Designing a nanobody against a FeoA-like protein

The target is a ferrous iron transporter FeoA-like domain-containing protein from unclassified Bacillota, possibly a single domain of it: MEKRRMGLDALRPGEYGVLREILMPGEAKARMEELGLLPETELSCLYRAPHASPAAYAVGGAVFALRKKDAAQIVVEAVR

The starting nanobody, numbered sequentially along the chain: QVQLVESGGGSVQPGESLRLSCQASGRTVSDMVMAWYRQAPGKQRELVARIFGNGNTRYGDSAWGRFTISRDNTRNTVYLQMTSLNVEDTAVYYCNGITIELGDELTIDQYWGRGTQVTVSS

The two are predicted to dock like this:
């Protein structure tokens, strides 16, 4: 499968990727890590509102919403 | 209140097939993102298959090519057809449903079944 790096905001519903890096600093990064957003974890996009904001994502059994500006700071390697 | 009830688990030999069912109540399965997860002893719960409201599907790496998720809206039921089972497929299989609604903000609710045991042994 072809792999490419992108912001999480670029995943469409039904697509998935492997988390590579969180660019958010400090407490925001810590909150993402508490949701299970750790390097090498798989993320799926479940829903994407018009203009890609907000969107819903799944990590393991956890589901959460992010605005586009926040999702763009999470780097994933898309797998499909 | 949404409720999800799994059935169809059991003991089989390697190479055999099994079909799991998840009957939903309180919400139409086509209005949810439905999925099957599994958890083997000592391992983390992992995605097996997901079906979106529009019918698109996604499979976990261990299930790809062998398992099929489908749904029957008339029976309000989601299925997991498992073929070519092997010992590594032994786990508790959980039905999962997610509702997502856009209002002033995004509202997400998640529902889990109690699980059904699948055991593959010779």
């Amino acid at each position: 499968m072809e792999k490419r790096r992108m912001g999480l905001d670029a995943l469409r519903p039904g697509e998935y990727g492997v988390l590579r890096e969180i660019l958010m600093p400090g407490e925001a990064k810590a909150r993402m890590e508490e949701l299970g957003l750790l390097p090498e974890t798989e993320l799926s996009c479940l829903y994407r509102a018009p203009h890609a904001s907000p969107a819903a994502y799944a990590v393991g059994g956890a589901v959460f919403a992010l605005r586009k500006k926040d999702a763009a700071q999470i780097v994933v390697e898309a797998v499909r | 209140q949404v409720q999800l009830v799994e059935s169809g688990g059991g003991s089989v030999q390697p190479g055999e097939s099994l079909r799991l069912s998840c009957q939903a109540s309180g919400r139409t399965v086509s209005d949810m993102v439905m999925a099957w997860y599994r958890q083997a002893p000592g391992k983390q719960r992992e995605l097996v298959a997901r079906i979106f409201g529009n019918g698109n599907t996604r499979y976990g790496d261990s299930a790809w090519g062998r398992f099929t998720i489908s749904r029957d809206n008339t029976r309000n039921t989601v299925y997991l057809q498992m073929t070519s089972l092997n010992v590594e497929d032994t786990a508790v299989y959980y039905c999962n449903g997610i509702t997502i609604e856009l209002g002033d903000e995004l509202t997400i609710d998640q529902y889990w079944g109690r699980g059904t045991q699948v055991t593959v042994s010779s």

Every structure and outcome here reflects a computer prediction of the interface, and none is a laboratory measurement.

1. The first candidate makes the replacement I98W in the binder's CDR3, where the isoleucine rests against target L46 and V63. It ranks far lower than the starting design, which stays on as the parent, meaning the best design so far. The prediction cannot place the nanobody reliably, so there are no new contacts to read. Tryptophan is hydrophobic too, but its rigid double ring probably needs more room than this spot offers.

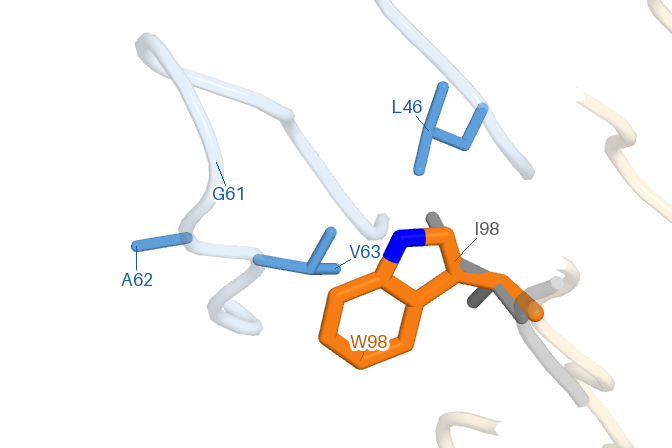
I98W near target L46 and V63, with the old side chain in gray, the new one in orange and target residues in blue. Throughout, dashed lines are the polar contacts of just the one model drawn; the text goes by what most predictions agree on, which may be fewer bonds.

2. I108R changes another CDR3 isoleucine, one that lies along the target strand at V63, F64 and A65. The predicted loss is large, and the candidate is dropped. No dependable binding arrangement emerges. A likely reason is that arginine brings a charge onto a nonpolar patch, where it would give up contact with water without finding an acidic partner.

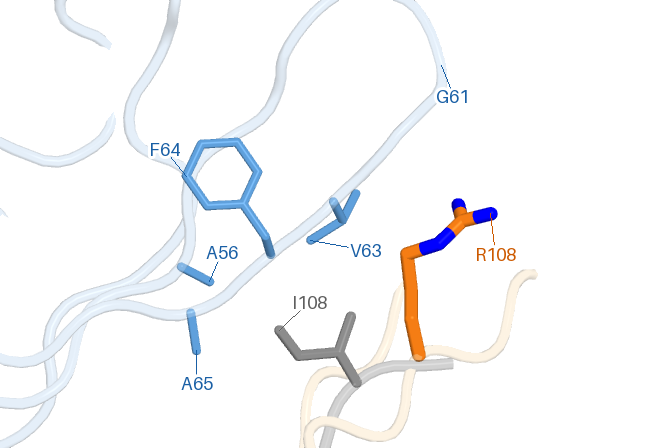
I108R beside target V63, F64 and A65.

3. Next is L106V, also in CDR3. The leucine sits among target Y47, P54, A55, A56 and A65. This replacement is expected to hurt badly, so the parent is kept. The position of the binder becomes uncertain. Valine is shorter than leucine and branches right next to the backbone, so it may fail to reach into this hydrophobic cluster, or it may shift the shape of the loop.

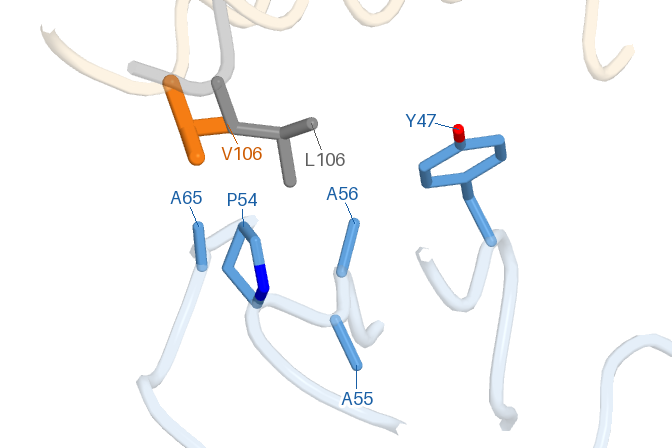
L106V among target Y47, P54, A55, A56 and A65.

4. I100F replaces a CDR3 isoleucine that touches target L46 and Y47. The candidate ranks higher and becomes the parent. The phenylalanine keeps both partners and reaches target A56 as well. Nearby, binder F52 picks up target P13, while binder I98 lets go of L46 and V63 and binder L106 loses A55. This replacement is made alone, so the credit belongs to it. The flat, nonpolar ring presumably fills the space between L46, Y47 and A56 more completely than isoleucine does.

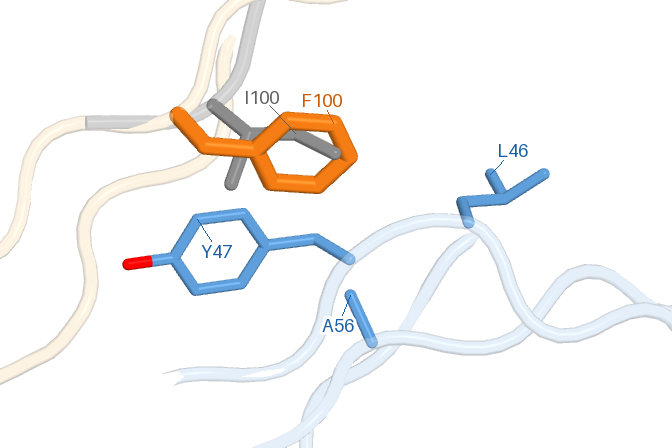
I100F next to target L46, Y47 and A56.

5. This candidate combines R50Y in CDR2 with F100K. In the parent, R50 leans on target L46, and F100 covers L46, Y47 and A56. The result is a predicted loss, and neither replacement is kept. Y50 holds L46 and adds target S44, but K100 touches only Y47. Other CDR3 residues pick up target contacts: I98 with V63, L106 with A55 and I108 with A56. Swapping a well-seated ring for a flexible, charged chain is a plausible cause, although R50Y could share the blame.

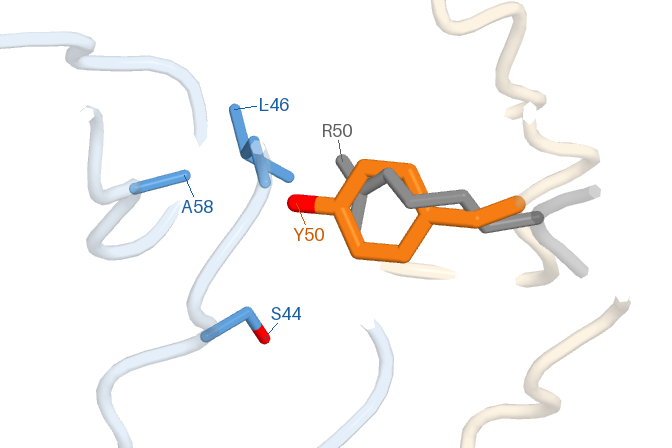
R50Y near target S44, L46 and A58.

6. Here F52L, L102M and I108Y come together. F52, in CDR2, lies against target P13, G14 and L46. In CDR3, L102 touches P54, and I108 spans V63, F64 and A65. The combination ranks lower, leaving the parent in place. L52 retains the partners of F52, and M102 adds target A49. Y108 forms a hydrogen bond to the V63 backbone and still touches that residue, but loses F64 and A65. Elsewhere, binder V33 meets target L46, binder N56 hydrogen-bonds to the P13 backbone, and binder L106 regains A55. The poorer coverage of the strand at position 108 may outweigh these additions, though the effects of the replacements cannot be separated.

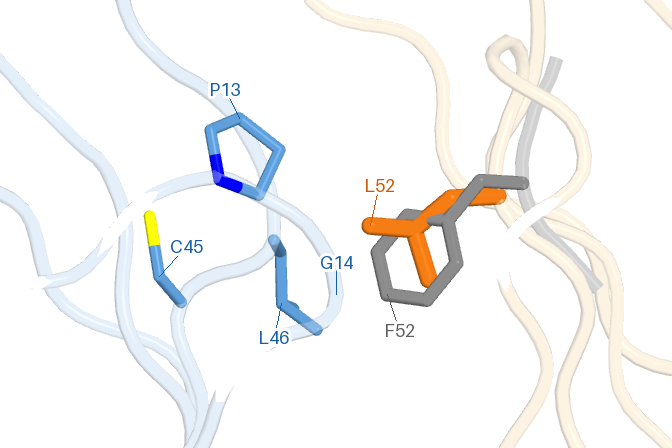
F52L beside target P13, G14 and L46.

7. R50E, N56D and F100Y are tried as a set. Binder R50 touches target L46, N56 in CDR2 has no consistent partner, and F100 sits on L46, Y47 and A56. Together they are expected to hurt a great deal, and all are discarded. With no trustworthy model of the complex, the cause is open. CDR2 becomes more negative near target E42, which could repel it, and the tyrosine hydroxyl could be awkward in the nonpolar site around position 100.

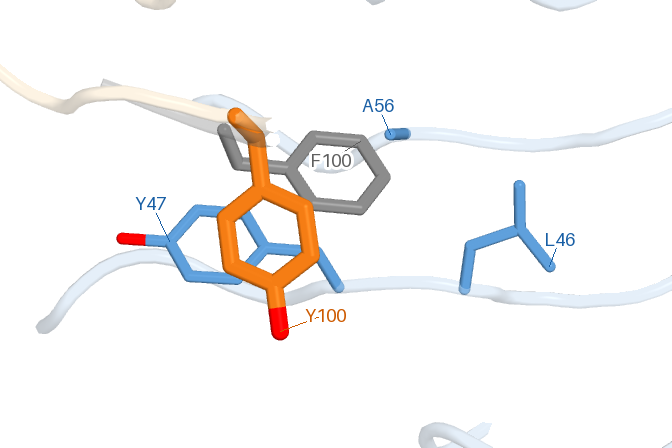
F100Y with target L46, Y47 and A56.

8. L106V returns, now in the parent that carries F100, where the leucine contacts target Y47 and P54. Again the candidate ranks far lower and is set aside. As before, the nanobody finds no convincing placement. Seeing this in both backgrounds strengthens the inference that position 106 depends on leucine's reach or shape, even when it appears to touch less of the target.

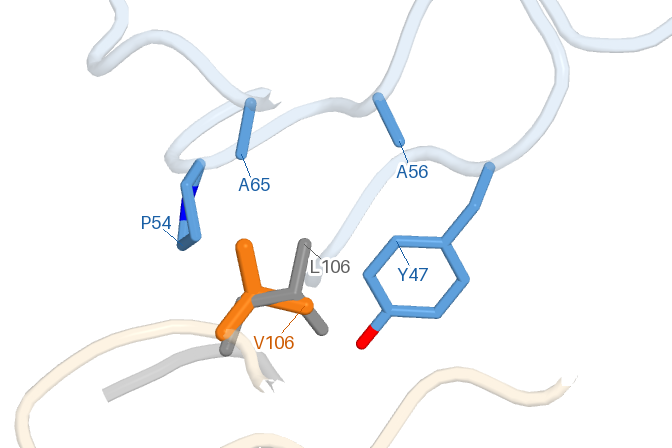
L106V near target Y47, P54, A56 and A65.

9. The replacements here are R50V, F100I and L102Y. The outgoing R50 meets target L46, F100 meets L46, Y47 and A56, and L102 meets P54. A large predicted loss follows, so the parent stands. The complex is too uncertain to yield contacts. Going back to isoleucine undoes the helpful change of candidate 4, and valine at position 50 may be too short to cover L46. Nothing here shows what L102Y does by itself.

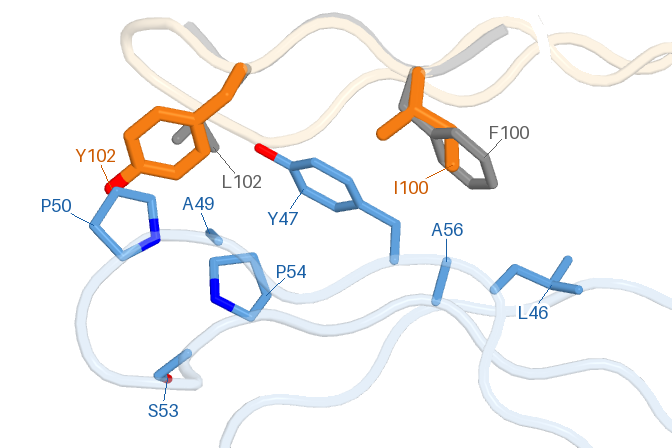
L102Y and F100I near target L46, Y47, A49, P50, P54 and A56.

10. R50Y is now paired with F100W, again changing the arginine on target L46 and the phenylalanine on L46, Y47 and A56. This pair is expected to hurt and is not carried forward. Y50 touches S44 and L46, as in candidate 5, while W100 keeps only Y47. Binder I98 returns to target L46 and V63, and binder L102 reaches A49. The larger ring seems unable to settle where phenylalanine does. Since both candidates with R50Y also alter position 100, the tyrosine's own effect remains unknown.

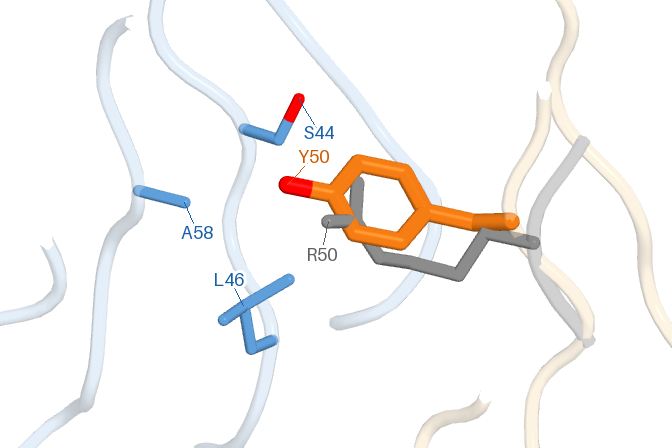
R50Y alongside target S44, L46 and A58.

11. L106M puts a longer, unbranched side chain in place of the leucine that contacts target Y47 and P54. It ranks lower, and the leucine stays. Methionine keeps those partners and adds A55 and A65, and binder L102 gains A49. However, binder Q110 loses its hydrogen bond to the backbone of target G61. That lost bond, or the cost of ordering a more flexible chain, may explain the result. Touching more of the target does not guarantee a better prediction.

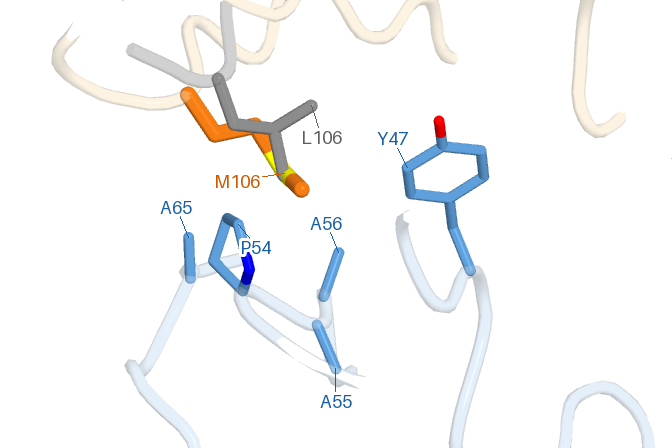
L106M surrounded by target Y47, P54, A55, A56 and A65.

12. This candidate carries R58Y and F100L. R58, in CDR2, lies against target Y16 and forms a salt bridge with E42, while F100 contacts L46, Y47 and A56. The outcome is a predicted loss, so the parent is unchanged. Y58 keeps Y16 and reaches target R80, but a neutral side chain cannot make the salt bridge. L100 holds only Y47, and binder I98 again touches L46 and V63. Either the missing charge pair or the missing ring could account for the drop.

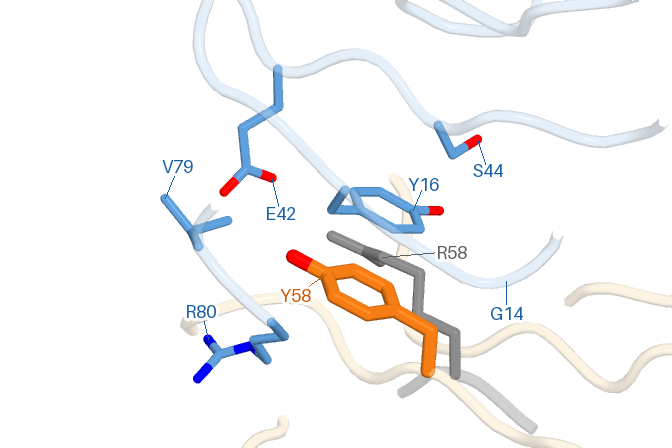
R58Y near target Y16, E42 and R80.

13. G53L in CDR2 comes with L102Y in CDR3. The glycine has no regular contact with the target, and the leucine touches P54. The candidate ranks higher, and both replacements pass into the new parent. L53 only grazes target Y47, whereas Y102 spreads across A49, P50 and P54. Binder I98 regains V63, and binder F52 loses P13. Aromatic rings often stack well against prolines, making Y102 the more likely contributor, though it is not tested alone. Its presence in candidate 9 suggests that the other replacements there were the trouble.

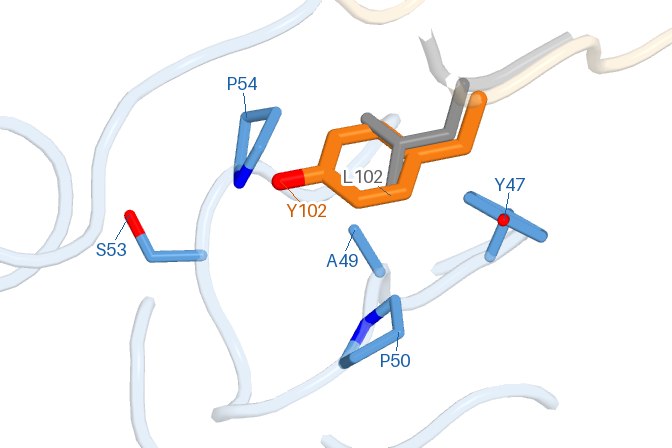
L102Y by the target loop containing A49, P50 and P54.

14. F52Y adds a hydroxyl to the CDR2 ring that rests on target G14 and L46. The candidate ranks about level with the parent, which is retained. Y52 has the same partners as the phenylalanine, and binder R58 gains a hydrogen bond to target S44. The ring apparently does the work at this position, with the hydroxyl tolerated but offering no clear benefit.

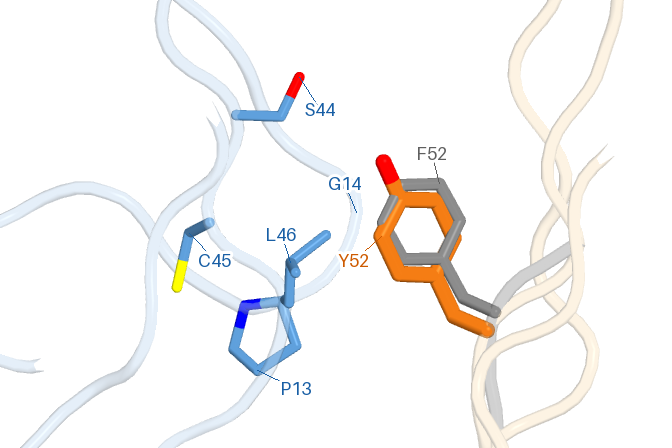
F52Y against target G14 and L46.

15. F100V and Y102D alter the CDR3 rings that cover target L46, Y47 and A56 and target A49, P50 and P54, respectively. The predicted loss is large, and the parent keeps both rings. V100 touches only Y47. D102 hydrogen-bonds to Y47 and touches it and A49, but leaves both prolines. Binder R50 loses L46, although binder F52, R58 and I98 gain contacts with target S44, E42 and L46, respectively. The new hydrogen bond is probably poor compensation for so much lost nonpolar coverage.

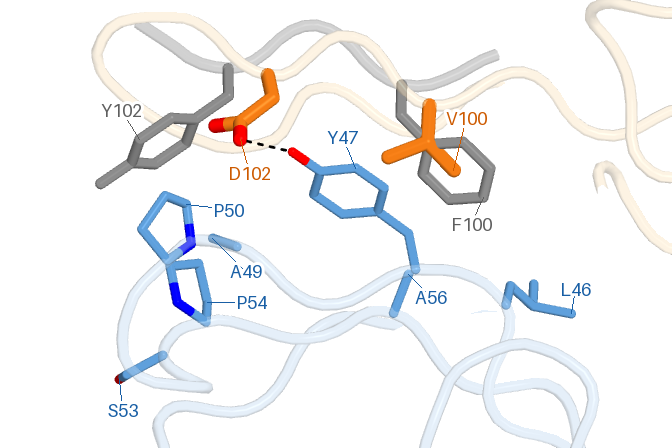
Y102D and F100V near target L46, Y47, A49, P50, P54 and A56.

16. F52Y is tried again, this time with I98V and T107I. F52 contacts target G14 and L46, I98 contacts V63, and T107 in CDR3 has no lasting partner. The set is expected to help and becomes the parent. Y52 and V98 keep the same contacts, and I107 likewise has no steady hold on the target. Binder R50 and R58 both gain hydrogen bonds to target S44, and framework W112 gains contact with G61. Since F52Y alone makes little difference, the gain probably involves I98V, T107I or the combination. A subtle adjustment of CDR3 is possible, but the contacts at these positions do not explain it.

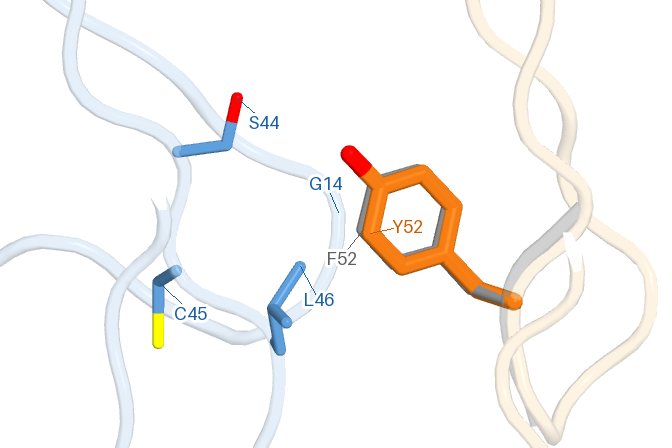
F52Y with target G14, S44, C45 and L46.

Candidate 16 is the best design overall, carrying F52Y, G53L, I98V, I100F, L102Y and T107I. It ranks far higher than the start, with moderate confidence in its predicted interface.

Its sequence is: QVQLVESGGGSVQPGESLRLSCQASGRTVSDMVMAWYRQAPGKQRELVARIYLNGNTRYGDSAWGRFTISRDNTRNTVYLQMTSLNVEDTAVYYCNGVTFEYGDELIIDQYWGRGTQVTVSS

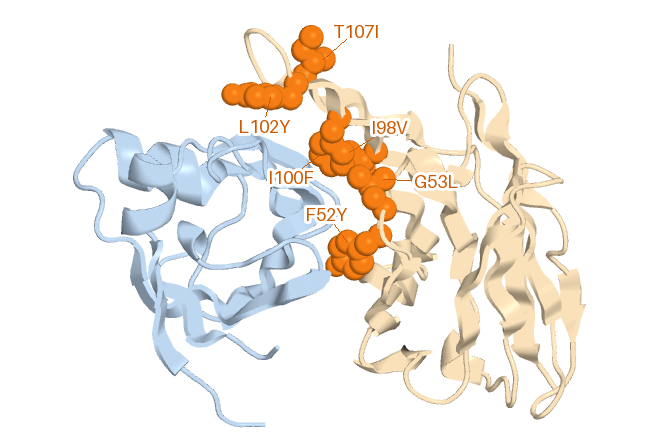
The whole final complex, with the target in pale blue, the binder in pale orange and side chains that differ from the start as orange spheres.

For this target, the predictions favor a CDR3 that covers the nonpolar surface with closely fitted side chains. The best-supported choices are phenylalanine at binder position 100, on target L46, Y47 and A56, and leucine at 106, on Y47 and P54. Isoleucine suits position 108 along V63, F64 and A65, and a compact valine or isoleucine suits 98 beside V63. Tyrosine at 102 appears to fit the proline-rich loop, although that evidence comes from combined replacements.

Around this core, the favored design keeps phenylalanine or tyrosine at binder position 52, over target G14 and L46. It retains binder R58 for the salt bridge to E42, and both R50 and R58 hydrogen-bond to S44. Binder Q110 bonds to the backbone of target G61, which framework Y37 and W112 also touch. The contributions of binder L53 and I107 remain unresolved.

The clearest things to avoid, according to the predictions, are tryptophan at binder position 98, arginine at 108, and valine or methionine at 106. Every candidate that gives up F100 also ranks lower, as does each that removes R50 or R58, though always with other replacements present. On this surface, the shape of a side chain seems to matter more than added bulk or extra contacts.